# Side-chain swaps in a minibinder against a bacterial helix-turn-helix domain protein

The target was a helix-turn-helix domain protein from bacteria.

Target sequence: MTHEDLKAKALNNPEVAEEYEKLEEEFSLLRQMLAARQNAGLTQADIAEKMGTKATAVTRLESSLSSGKHSPSLSTLRKYAKAVGCRLEVKLVPEQ

Starting binder: SEEKREELIEDIIEVLEEFMKALEKGEKDLDEALDFILVTAVILKALPGSSSSKVKKLSKIARRFLDEFRDFVDDDTAVEAIHQ

All structures and changes in binding were predicted, not measured.

## Trial 1: I12R and F19L

Variant I12R/F19L behaved in the predictions as a severely compromised binder relative to the starting design, the first template. In helix 1, Ile12 had packed against target Leu6 and Phe19 against target His3. The variant could not be placed reliably on the target. A charge beside leucine may have been costly, but the swaps were not separated.

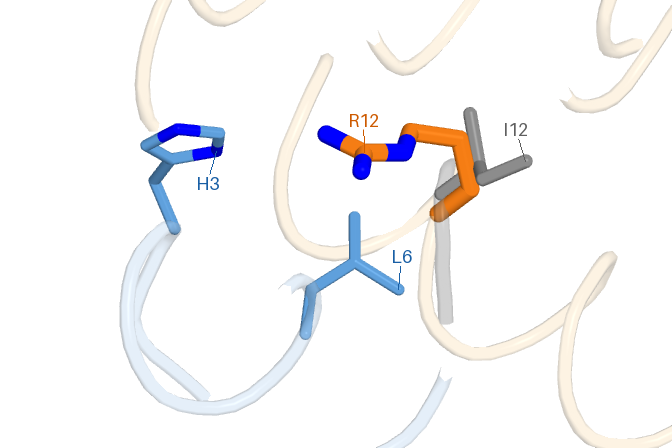
I12R overlaid on the earlier pose near target His3 and Leu6, with the old side chain gray, the new one orange and target residues blue. The close-ups each come from a single predicted structure, whose polar contacts are dashed; the description keeps to bonds found in a majority of the models.

## Trial 2: L38R

The binder bearing L38R was predicted to far outperform the template, and replaced it. Leu38, in helix 2, had rested against target Tyr20 and Phe27. Arginine kept that packing while adding a salt bridge to target Glu24 and a hydrogen bond to the Tyr20 backbone. Its long aliphatic stem and charged tip probably suited a site where aromatic rings adjoin an acid.

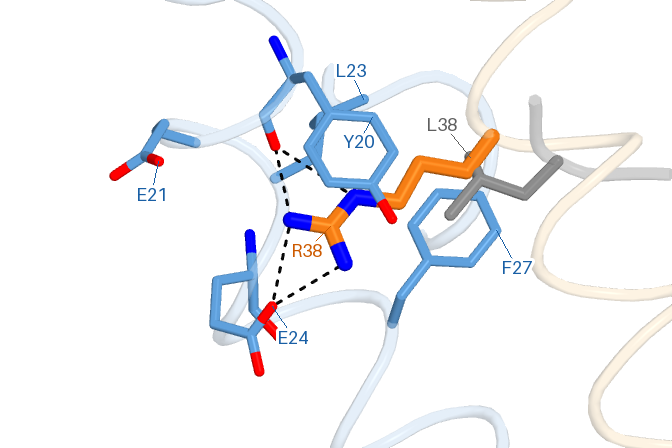
L38R with target Tyr20, Glu24 and Phe27.

## Trial 3: R38I and A46K

With R38I and A46K, computed binding was much looser than the template's. No dependable pose emerged. Isoleucine could not reproduce the polar bonds of Arg38, and lysine may have crowded the spot where Ala46 met target Val16 and Glu19.

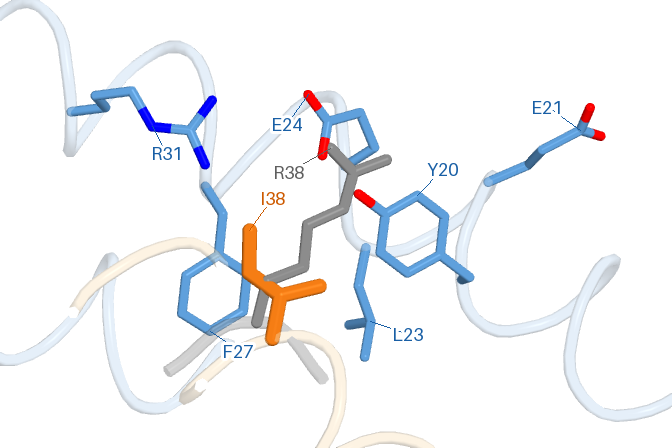
R38I with target Tyr20, Glu24 and Phe27.

## Trial 4: I43V and V73Q

Together, I43V and V73Q weakened the modelled interaction. Ile43 in helix 2 had packed against target Ala10, and Val73 in helix 3 against target Leu34. The shorter valine and the polar glutamine only grazed these partners, suggesting a loss of hydrophobic contact at both sites.

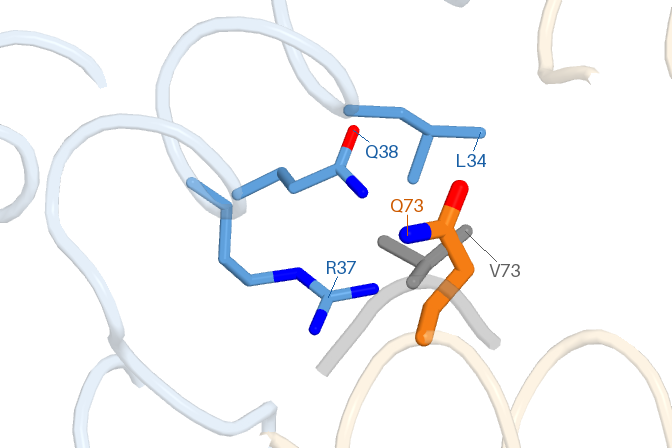
V73Q with target Leu34, Arg37 and Gln38.

## Trial 5: R38M and F69I

The swaps R38M and F69I brought a steep decline in predicted binding. Methionine preserved the packing against target Tyr20, Glu24 and Phe27, but neither the salt bridge nor the backbone hydrogen bond. In helix 3, Ile69 lost the contact Phe69 had made with target Leu34. Either loss could have contributed.

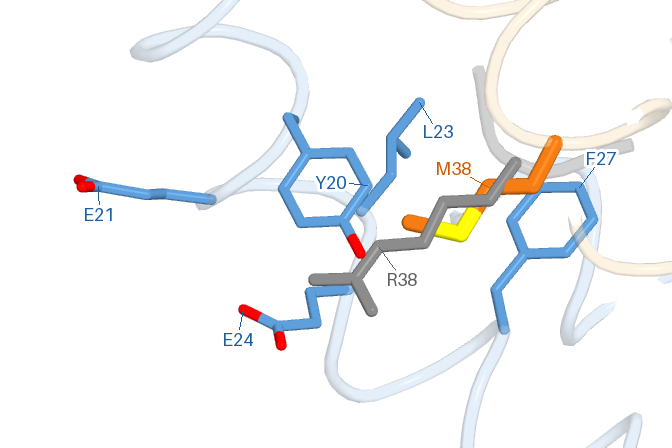
R38M with target Tyr20, Glu24 and Phe27.

## Trial 6: E14M and L34W

Variant E14M/L34W was modelled as a much poorer binder than the template. Its pose was uncertain. Glu14 had hydrogen-bonded to the backbone of target Met1, while the binder's Leu34 had nestled against target Leu30, Arg31 and Leu34. Methionine lacks the carboxylate, and tryptophan may have been too bulky.

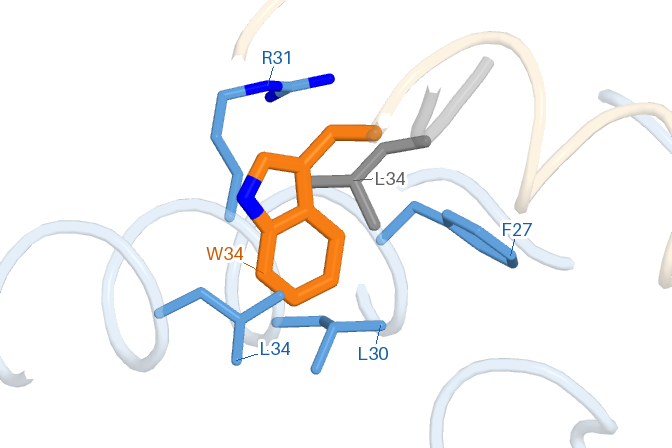
L34W overlaid on the earlier pose near target Phe27, Leu30, Arg31 and Leu34.

## Trial 7: E7D and F36H

The binder bearing E7D and F36H underperformed the template in the predictions. Glu7, in helix 1, had formed a salt bridge with target Lys9, which the shorter aspartate scarcely reached. His36 hydrogen-bonded to target His3 but gave up the packing of Phe36 against target Leu6. The new bond apparently did not repay the losses.

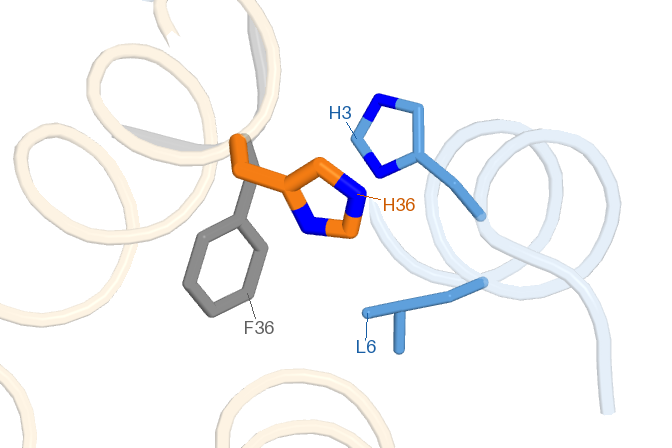
F36H with target His3 and Leu6.

## Trial 8: I12L and A41V

With I12L and A41V, computed binding was tighter, and this variant became the template. Leu12 packed against target Leu6, as isoleucine had. Val41, in helix 2, brushed target Ser66 as alanine had, and also Leu23, while binder Lys45 gained a hydrogen bond to the backbone of target Ser67. Other contacts disappeared, including the bond from binder Glu14 to target Met1, so the contacts did not clearly explain the gain or assign it to either swap.

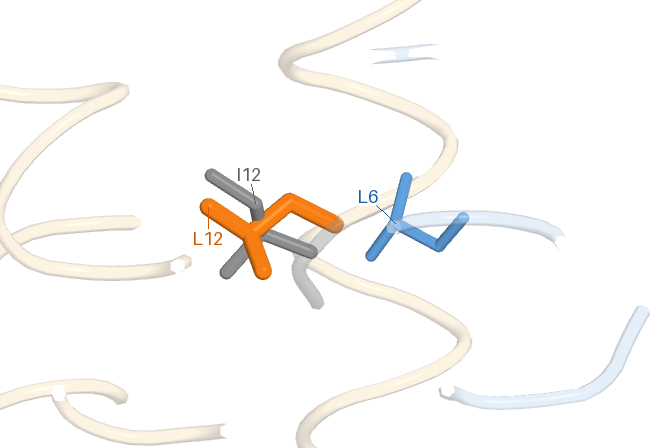
I12L with target Leu6.

## Trial 9: E7W and F72L

The pair E7W and F72L weakened the predicted interaction. Tryptophan abolished the salt bridge from Glu7 to target Lys9 and found no lasting contact. Phe72 had only skimmed target Gln38, and leucine lost even that. The missing charge pair seemed the likelier cause.

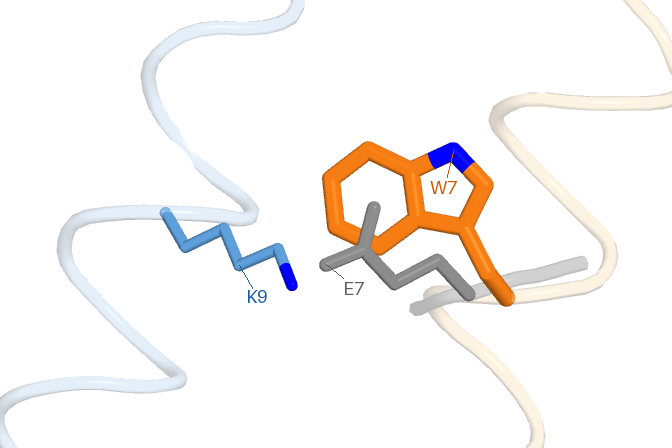
E7W with target Lys9.

## Trial 10: F36A and A81I

Swapping in F36A and A81I left expected binding about unchanged, and the template stayed. Alanine lost the packing of Phe36 against target His3 and Leu6, but binder Asp35 and Val39 regained contact with His3, perhaps compensating. Position 81, in helix 4, made no persistent target contact before or after.

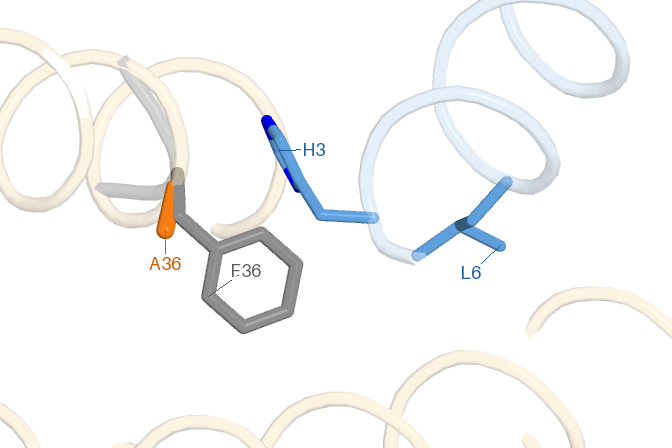
F36A with target His3 and Leu6.

## Trial 11: V15D and A81I

Variant V15D/A81I behaved as a badly compromised binder in the predictions. Val15, in helix 1, had packed against target Met1, His3 and Leu6; aspartate kept only Leu6. Since A81I again lay off the interface and had been tolerated in trial 10, the likely cause was a carboxylate in a largely nonpolar patch.

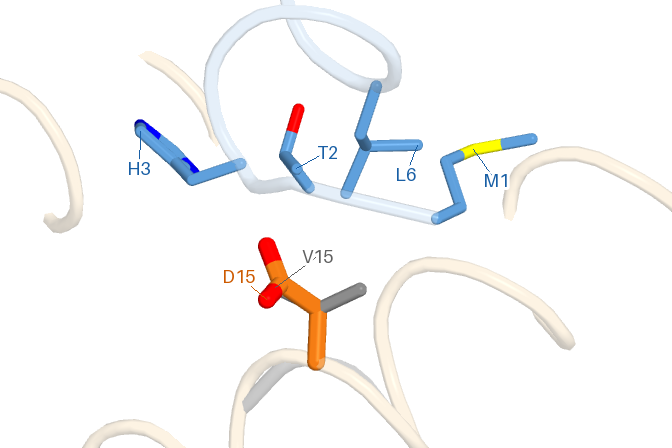
V15D with target Met1, His3 and Leu6.

## Trial 12: L16A and F36A

The binder bearing L16A and F36A was predicted to fall short of the template. Ala36 again only grazed target His3, and neither leucine nor alanine at position 16 touched the target steadily. Comparison with trial 10 pointed toward L16A, which may have loosened the binder's own core.

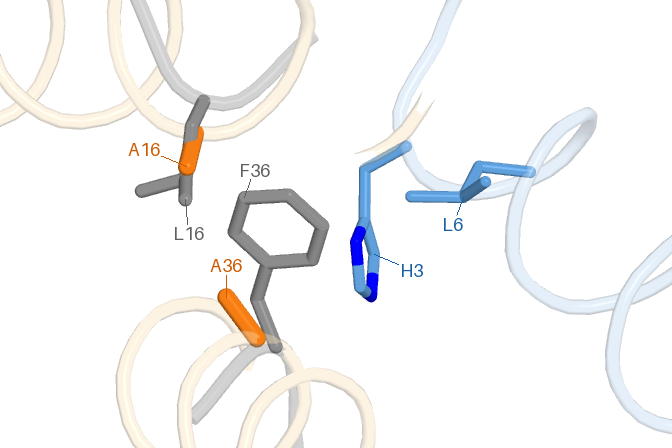
F36A and L16A with target His3 and Leu6.

## Trial 13: V15I and D74F

With V15I and D74F, modelled binding was far looser. Ile15 retained valine's partners. In helix 3, Asp74 had formed a salt bridge with target Arg37. Phenylalanine instead packed against target Leu30, Leu34, Glu62 and Ser63, with a backbone hydrogen bond to Arg37, while binder Phe69 and Arg70 lost contacts. The ring may have displaced its neighbors as well as removing the charge pair.

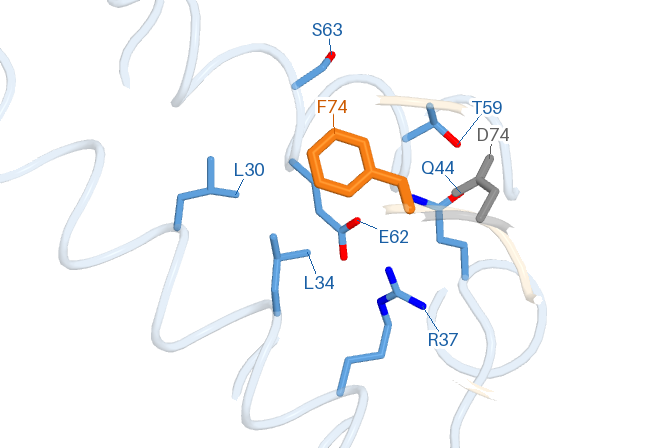
D74F near target Leu30, Leu34, Arg37 and Glu62, with the old binder overlaid on the new pose.

## Trial 14: L12Y and L47I

Together, L12Y and L47I weakened the computed interaction. Tyr12 still met target Leu6, but in the loop after helix 2, Ile47 lost leucine's light contact with target Asn13 and Val16. Binder Ala46 also left target Glu15 and Val16, suggesting that this end of the helix had shifted.

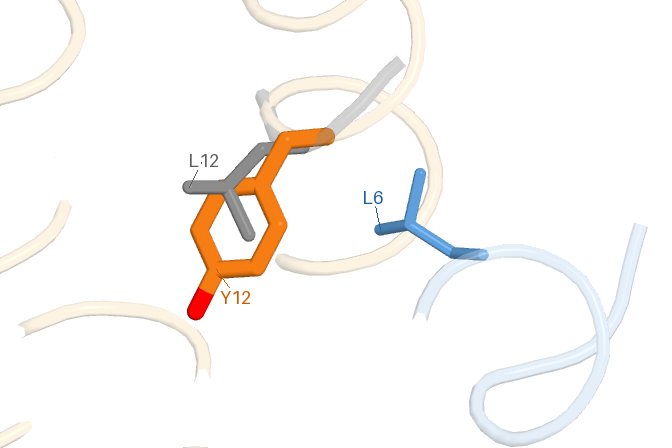
L12Y with target Leu6.

## Trial 15: R38K

The swap R38K made essentially no difference to predicted binding, and arginine was retained. Lysine kept the salt bridge to target Glu24, the hydrogen bond to the Tyr20 backbone and the aromatic packing. A long, positively charged side chain thus seemed sufficient, with or without a guanidinium group.

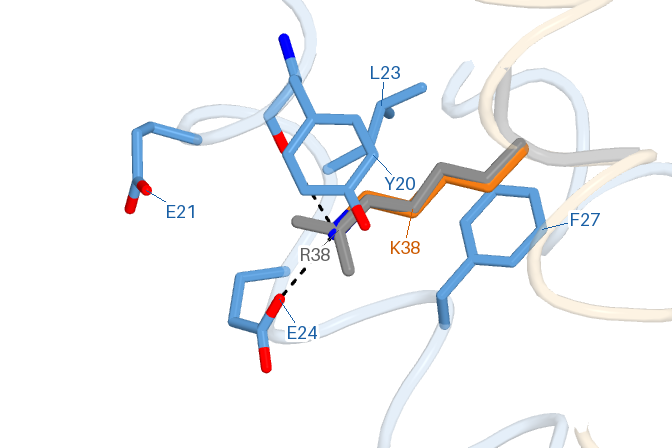
R38K with target Tyr20, Leu23, Glu24 and Phe27.

## Trial 16: R38Y

Variant R38Y was modelled as a weaker binder than the template. Tyrosine packed against target Tyr20, Leu23 and Phe27 and hydrogen-bonded to the backbones of Tyr20 and Glu24, but formed no salt bridge. Alongside the lysine result, this suggested that the charge itself mattered.

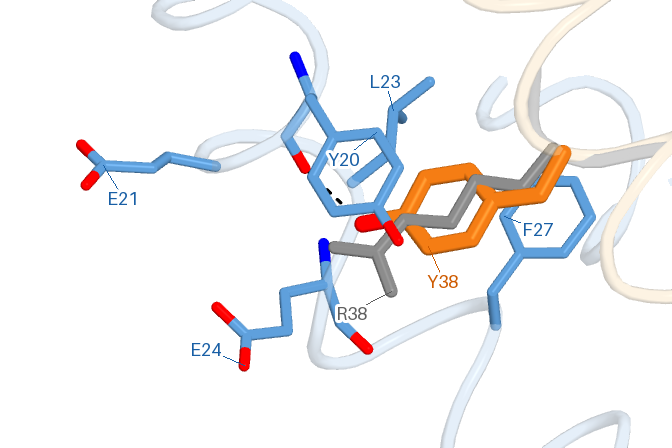
R38Y with target Tyr20, Leu23, Glu24 and Phe27.

## Trial 17: L34M and I37R

The binder bearing L34M and I37R fell far below the template in predicted binding. Met34 kept leucine's contacts with target Phe27, Leu30 and Arg31. Arg37 exchanged isoleucine's packing against target Phe27 for a hydrogen bond to target Ser66, probably a poor trade at this hydrophobic surface.

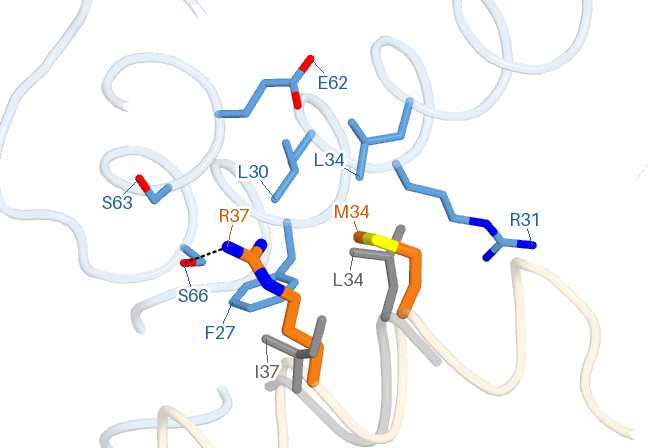
L34M and I37R with target Phe27, Leu30, Arg31 and Ser66.

## Trial 18: E7W and R70L

With E7W and R70L, computed binding was looser. Tryptophan again broke the salt bridge to target Lys9. In helix 3, Arg70 had packed against target Gln44, whereas leucine made only glancing contact there and with target Thr59 and Glu62. Every variant lacking Glu7 had declined, though each carried a second swap.

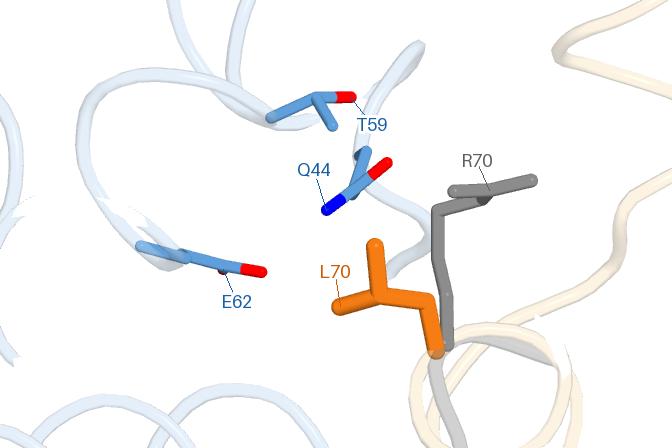
R70L with target Gln44, Thr59 and Glu62.

## What the target wants from a binder

The best design was the template from trial 8, carrying I12L, L38R and A41V. It had a confidently modelled interface and was predicted to bind far better than the starting binder.

Final binder: SEEKREELIEDLIEVLEEFMKALEKGEKDLDEALDFIRVTVVILKALPGSSSSKVKKLSKIARRFLDEFRDFVDDDTAVEAIHQ

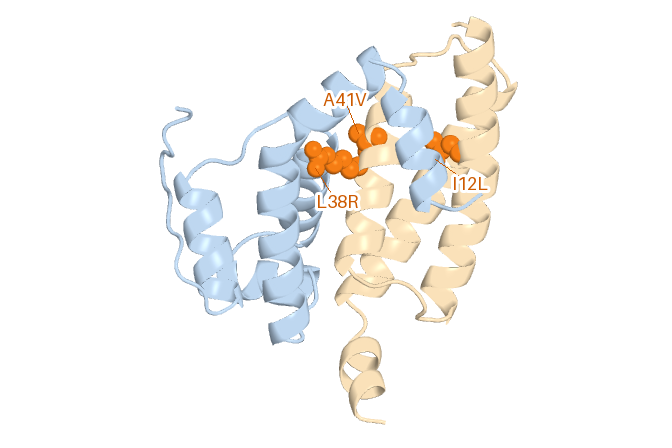
The final complex, with the target pale blue, the binder pale orange and side chains that differ from the start as orange spheres.

The predictions most clearly favored arginine or lysine at binder position 38, lying against target Tyr20 and Phe27 and pairing with Glu24. Leucine and tyrosine both did less well there.

The remaining preferences were inferred from paired swaps. The predictions favored aliphatic side chains at binder positions 12 and 15 against target Leu6, at 34 and 37 against target Phe27, and at 43 against target Ala10, with Phe69 against target Leu34. They also favored keeping binder Glu7 and Asp74 opposite target Lys9 and Arg37. Binder Phe36 appeared replaceable by alanine, whereas Leu16 seemed worth keeping despite lying off the interface.

The changes to avoid, by these predictions, were charges at the hydrophobic binder positions 12, 15 and 37, extra bulk at 34 and 46, and aromatic rings in place of the charged partners of target Lys9, Glu24 and Arg37.